An exposed patch of leucine, methionine and tyrosine, bordered by lysines, poses two chemical problems at once: a binder has to cover the oily side chains while leaving the charged ones access to water or a polar partner. Here that patch belongs to an archaeal SCP2 domain-containing protein. Every structure and binding outcome below comes from computation rather than experiment.

The target: MSNIKQILEEKVAEFNSRIKDEPKYSGVIEGKERSICISVSNGDNYVSNLKDMQLEEFKESEDTSKDLVVTATSDVLIALINKEMSPIKAYMTGELKVKASLTDMLLLKKLF

The starting minibinder, 73 residues with three helices: SYGDVPEEAFQAALVLFLLGGMKDMKELRRFLRRLARYLAEEKGMDAEAAYSFMDRLGDAVEREEEAFERENN

Backbone model:
Amino acid sequence: MSNIKQILEEKVAEFNSRIKDEPKYSGVIEGKERSICISVSNGDNYVSNLKDMQLEEFKESEDTSKDLVVTATSDVLIALINKEMSPIKAYMTGELKVKASLTDMLLLKKLF
Amino acid sequence: SYGDVPEEAFQAALVLFLLGGMKDMKELRRFLRRLARYLAEEKGMDAEAAYSFMDRLGDAVEREEEAFERENN
Repeated sequence: MSNIKQILEEKVAEFNSRIKDEPKYSGVIEGKERSICISVSNGDNYVSNLKDMQLEEFKESEDTSKDLVVTATSDVLIALINKEMSPIKAYMTGELKVKASLTDMLLLKKLF
Repeated sequence: SYGDVPEEAFQAALVLFLLGGMKDMKELRRFLRRLARYLAEEKGMDAEAAYSFMDRLGDAVEREEEAFERENN
């Protein structure tokens, strides 16, 4: 049984470790605050905040009105995380939905 | 809007730029031109219109990326 919450916890730890180890990431996100929602379309929604150069643990929430909203089924999310599915293809087929401001898209591009 | 391209198209191009792991505008423009070819050859869109649209879309993305870099350097 896949545990989306456990997978998200692992990704939070990986992200926080990466920004701690790489100065270019701190330069991009220093002083910034952003809310994030992982909307599991066939399950629960999970929210977190990027604040003080740290991503918080994800918590279940019914409030999906966040700065960055990523929507997919649990199977699609797991496949994307495990690099078993193309993000471009998932987006083009509607299996993955991404909502963010244009400025935030450019910010994300600089991080990756 | 971003010049003469719809905001929805501009947003989709940025999402694809991010999700595709494309390193620079050259890679994005190559991808956009492949989409233009698909629209012309498989969906019957006028070829000149399809390529012109995708070129303008690339121009809009490049302008915004350059503006973003100026603000964050």

Each variant mutates the best binder so far, the incumbent, and is compared with it.

The first mutation is F68→Y, and its predicted effect is strongly negative. On binder helix 3, the phenylalanine rests against target L106 and L107. Tyrosine adds only a hydroxyl, yet the binder can no longer be placed with confidence. The original contacts do not explain why.

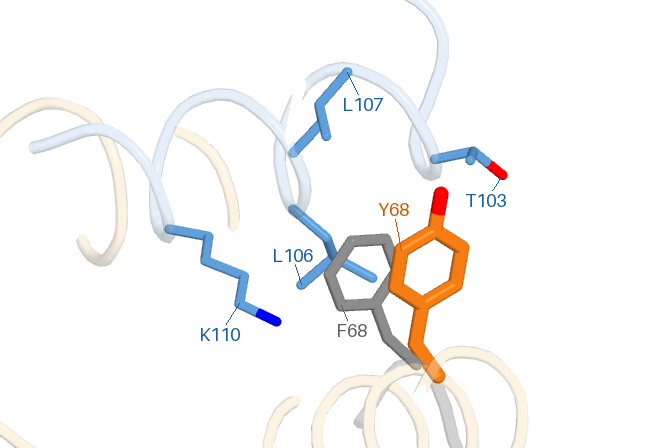
F68→Y laid onto the earlier pose, with the old side chain gray, the new one orange, and target T103, L106, L107 and K110 blue. Here and below, any dashes link polar atoms that lie close in one sampled model; a bond that most other predictions lack is treated as absent in the text.

With F10→M, the modelled interface improves greatly. Both side chains reach from helix 1 to target L102, so the gains lie elsewhere: binder L14 and E65 now meet target L106, and binder F68 meets target T103. A flexible methionine may let the helices settle where a rigid ring does not. This becomes the incumbent.

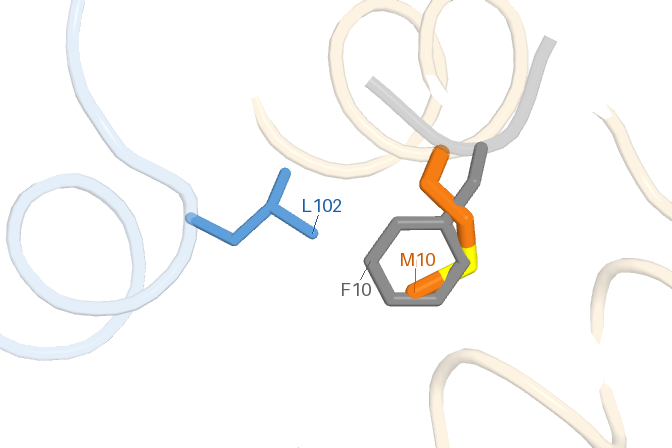
F10→M beside target L102.

Combining L16→Y with E64→W makes the modelled interface deteriorate sharply. Binder L16 had nestled among target I88, Y91 and M92, while E64, on helix 3, only grazed target L106. With both aromatics, no reliable pose emerges. Crowding is plausible, but neither mutation can be blamed individually.

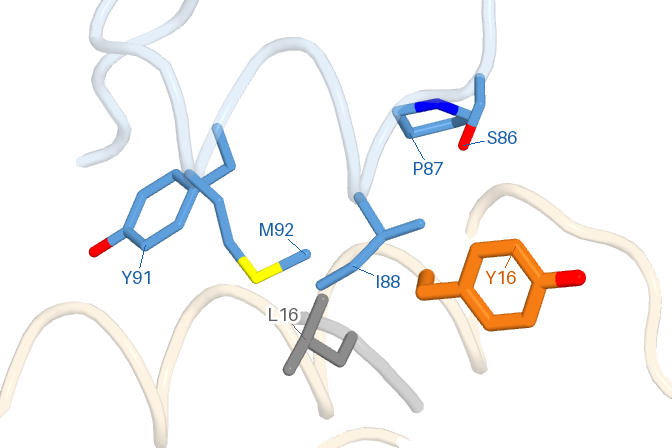
L16→Y near target I88, Y91 and M92.

For Q11→F, the predicted effect is large and negative. The helix 1 glutamine lies against target L102, whereas the variant has no dependable placement. The ring may be too bulky, or this spot may need a polar tip.

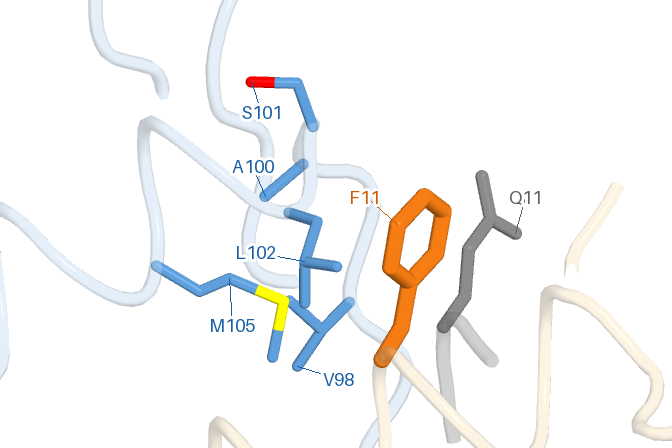
Q11→F with target A100, S101, L102 and M105.

G20→A adds a methyl group to helix 1, and the modelled interface deteriorates. Alanine makes fuller contact with target I88 than glycine did, but binder F31 loses its hold on that same residue. The methyl seems to displace a more useful partner.

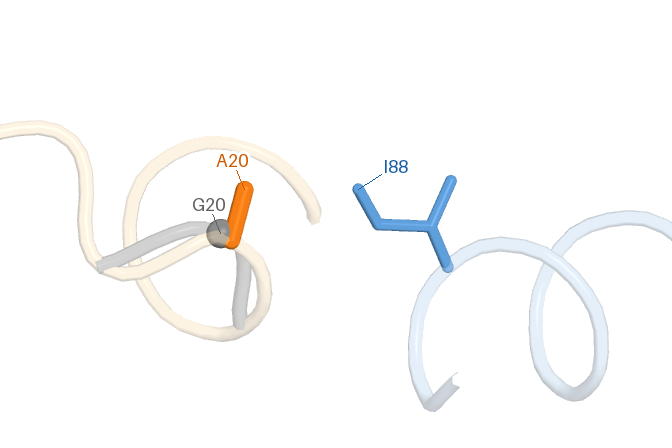
G20→A next to target I88.

V15→Y has a strongly negative predicted effect. Valine projects from helix 1 between target Y91, V98 and M105, and with tyrosine the binding arrangement becomes uncertain. A space that suits a small branched hydrocarbon probably cannot take a long ring with a polar end.

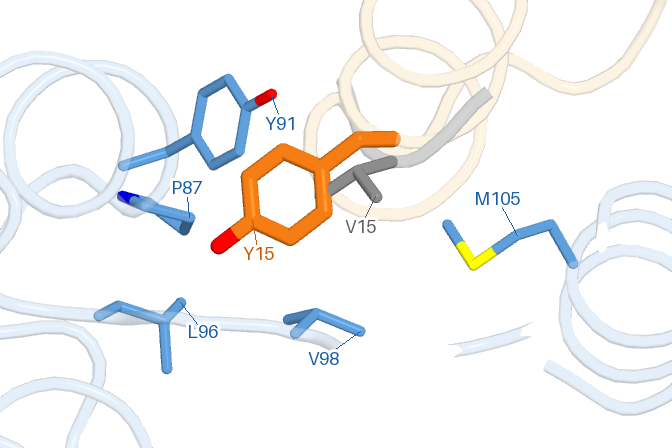
V15→Y among target Y91, V98 and M105.

Y2→P leaves the modelled interface essentially unchanged. The tyrosine, in the binder's opening loop, touches target L102, while proline makes no consistent contact. That interaction appears dispensable, though with nothing gained the incumbent keeps Y2.

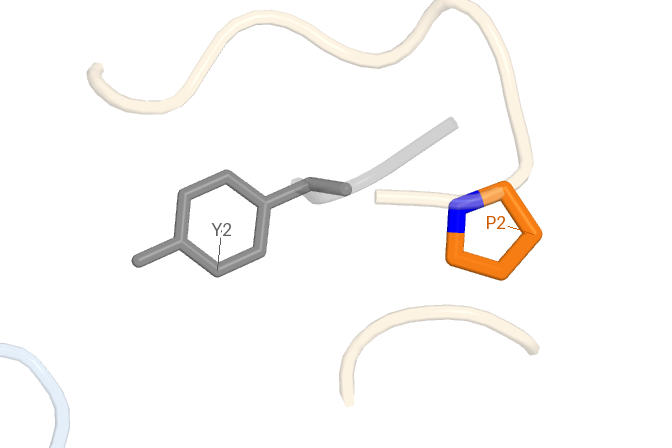
Y2→P, with the old binder laid onto the new pose and no target residue close enough to draw.

After L18→K, the modelled interface deteriorates severely. This helix 1 leucine contacts target M105, L108, K109 and F112, and the lysine variant finds no convincing pose. Placing a positive charge among hydrophobic groups, next to another lysine, is likely to be costly.

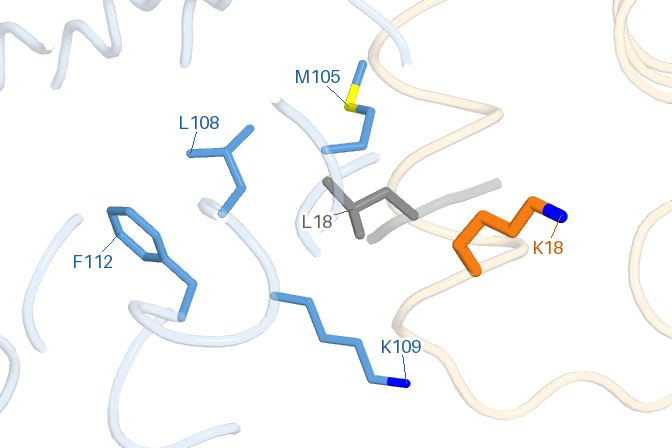
L18→K facing target M105, L108, K109 and F112.

Pairing L18→I with F68→Y has a positive predicted effect. Isoleucine keeps target M105, L108 and K109 but gives up F112, and binder L14 leaves target L102. Tyrosine touches target T103, L106, L107 and K110, just as the incumbent's phenylalanine did. F68→Y alone fared badly, but that was before M10 arrived, so the credit cannot be assigned to either mutation. Both are carried forward.

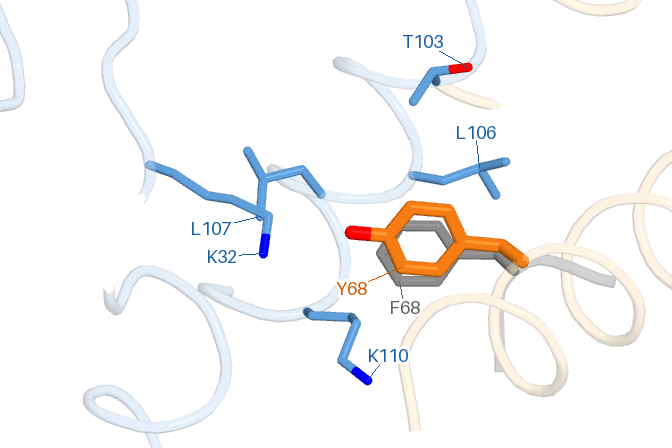
F68→Y in the paired variant, with target T103, L106, L107 and K110.

The modelled interface improves with Q11→K. Where glutamine touched only target L102, lysine runs along S101, L102 and M105 and hydrogen bonds to the backbone of target A100. Its hydrocarbon stem and terminal amine seem to suit an oily surface that ends at a carbonyl. Although binder I18 loses target M105, this is the new incumbent.

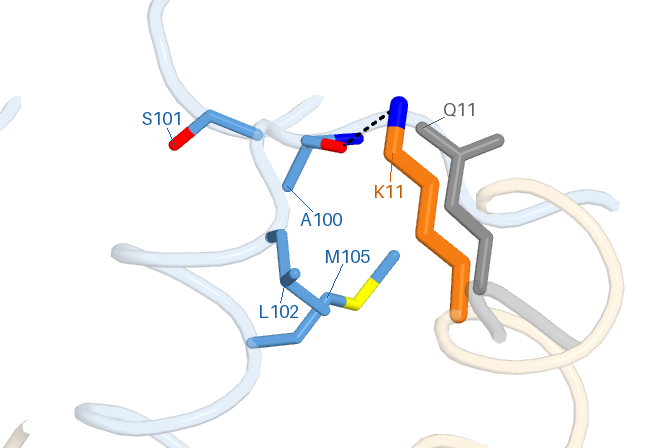
Q11→K alongside target A100, S101, L102 and M105.

On helix 2, L35→N has a heavily negative predicted effect. Leucine contacted target M92, but asparagine meets target S86 in a shifted pose. Binder V15 leaves target Y91 and V98, and binder Y2 leaves target L102. New contacts, including a backbone hydrogen bond from binder L19 to the target's own K11, do not compensate. The leucine probably helps keep the binder aligned.

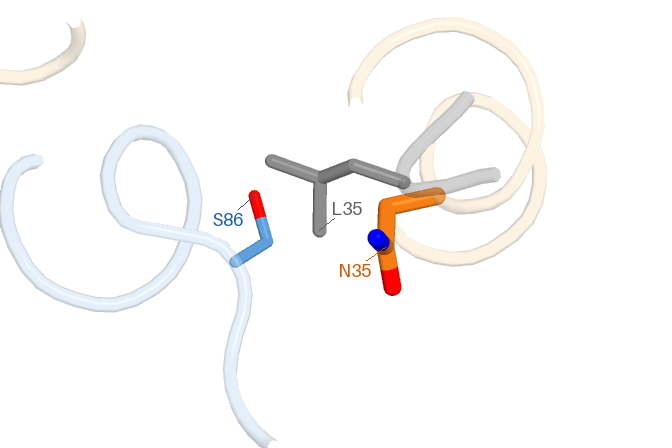
L35→N near target S86, with the old binder laid onto the new pose.

K11→L makes the modelled interface deteriorate drastically, leaving no trustworthy pose. Leucine is hydrophobic like the lysine stem, but cannot donate the hydrogen bond to target A100. Together with the phenylalanine result, this suggests that position 11 needs a slender side chain with a polar end.

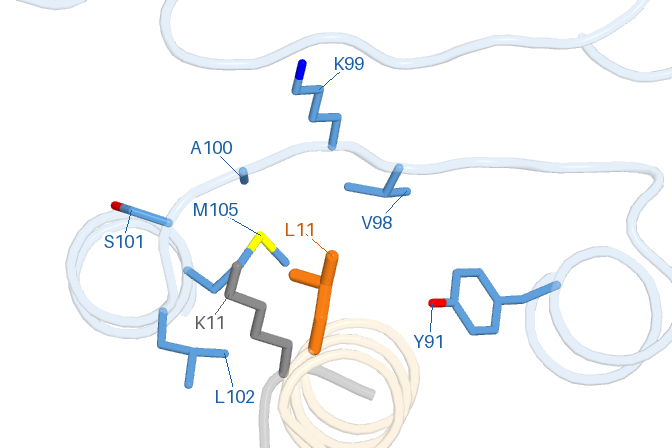
K11→L with target A100, S101, L102 and M105.

The predicted effect of L14→F is negative. On helix 1, the ring retains leucine's contacts with target M105 and L106 and adds L102. However, binder E65 loses target L106, and binder Y68 loses target T103 and L107. Extra bulk on one helix may prop its neighbour away from the surface.

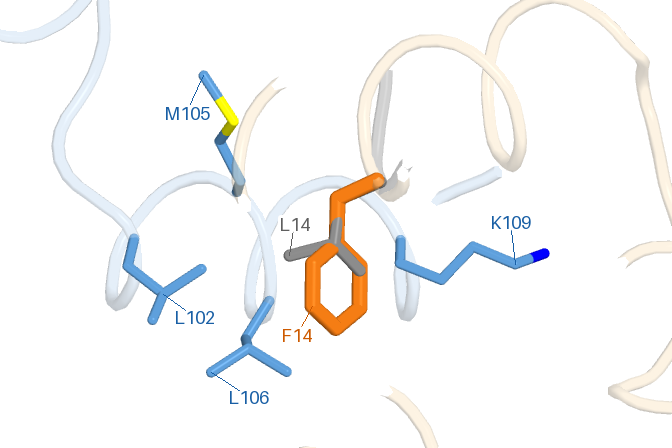
L14→F against target L102, M105 and L106.

With E69→Q, the modelled interface deteriorates steeply. The helix 3 glutamate forms a salt bridge with target K110, which glutamine scarcely reaches. Binder E65 and Y68 also lose target L106 and T103, respectively. Since the two side chains are similar in size, the charge is probably what secures this part of the helix.

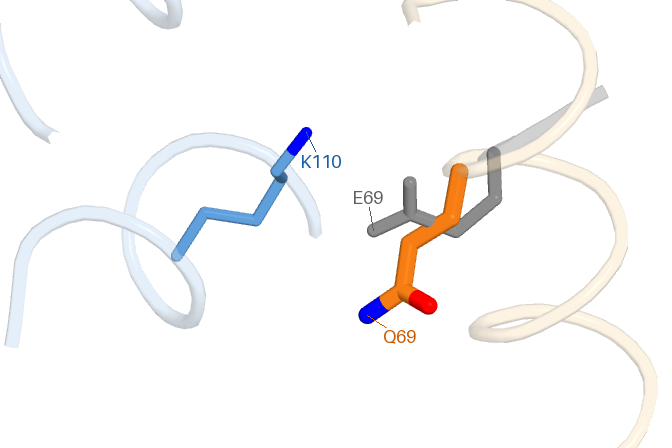
E69→Q opposite target K110.

G20→L carries a strongly negative predicted effect. Glycine only brushes target I88, and with leucine the binder has no reliable position. Alanine was unfavourable and leucine is more so, which points to a lack of room.

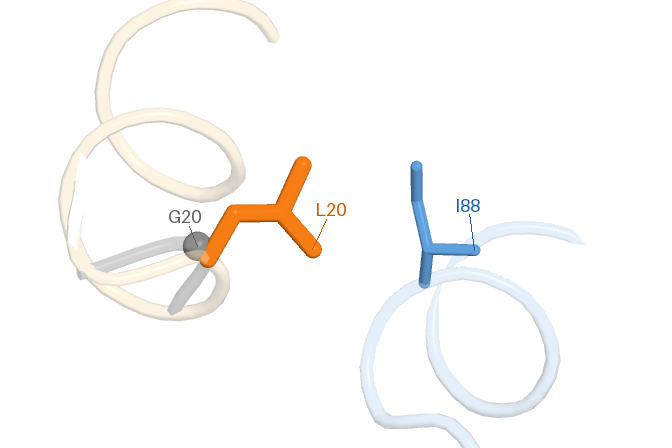
G20→L beside target I88.

Y68→I causes the modelled interface to deteriorate. Isoleucine holds target L106 and L107 but misses T103 and K110, while binder E64 replaces E65 against target L106. The shorter side chain apparently cannot span the surface that a ring covers.

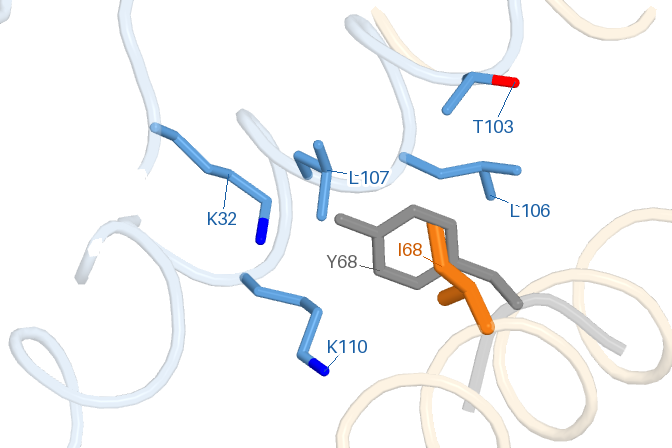
Y68→I with target T103, L106, L107 and K110.

For E64→A, the predicted effect is positive. Glutamate merely skimmed target L102 and L106, whereas alanine sits against L106. Removing a carboxylate from beside two leucines plausibly makes them easier to bury. Binder A12 loses target Y91, but the variant takes over as incumbent.

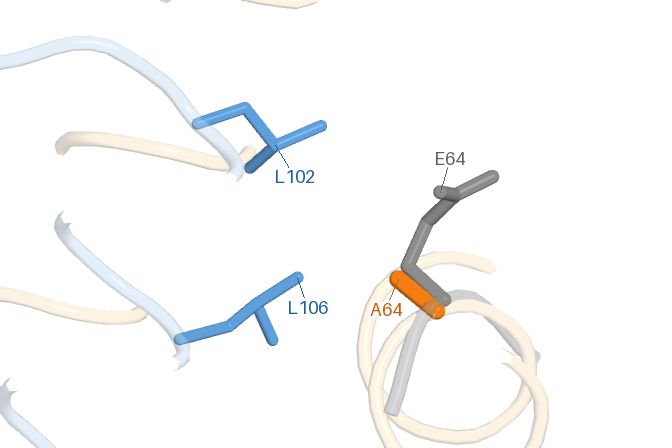
E64→A near target L102 and L106.

L16→I has a roughly neutral predicted effect. Leucine touches target I88, Y91 and M92, and isoleucine keeps only Y91. The contacts do not explain why that loss matters so little. The incumbent retains L16.

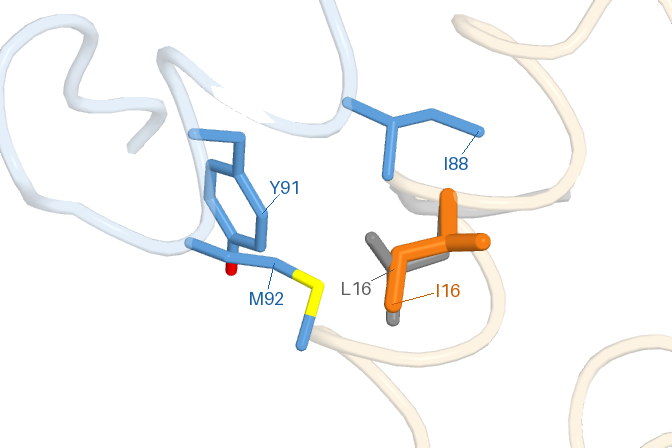
L16→I with target I88, Y91 and M92.

The best design overall carries F10→M, Q11→K, L18→I, E64→A and F68→Y. Its interface is modelled with confidence and is predicted to be far better than that of the start.

Its sequence: SYGDVPEEAMKAALVLFILGGMKDMKELRRFLRRLARYLAEEKGMDAEAAYSFMDRLGDAVERAEEAYERENN

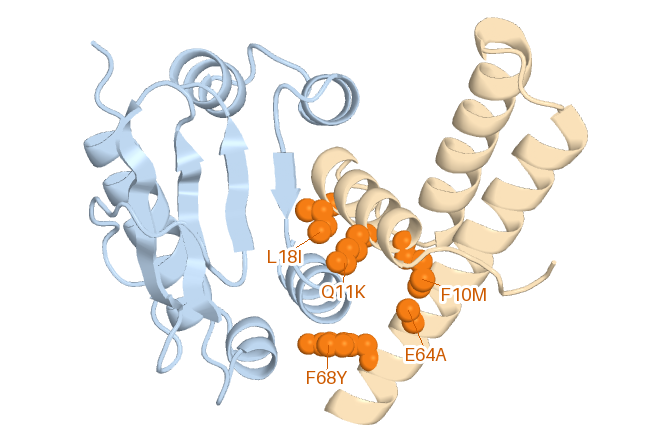
The final complex, with the target pale blue, the binder pale orange and the side chains that differ from the start as orange spheres.

The predictions favor a largely aliphatic face on binder helix 1. Flexible M10 lies on target L102, L14 on target M105 and L106, and compact V15 between target Y91, V98 and M105. Binder position 16 takes leucine or isoleucine against target Y91, and position 18 suits a hydrophobic side chain beside target L108 and K109. Glycine at position 20 appears to leave room for binder F31 to reach target I88, while hydrophobic L35 seems to steady the pose. On helix 3, the preference is for small, uncharged A64 against target L106 and an aromatic ring at position 68.

Charge is favored where it has a partner, with binder K11 reaching the backbone of target A100 and binder E69 pairing with target K110. The predictions argue against removing either of those polar groups, adding bulk at binder positions 14, 15 or 20, placing lysine at 18, or putting asparagine at 35.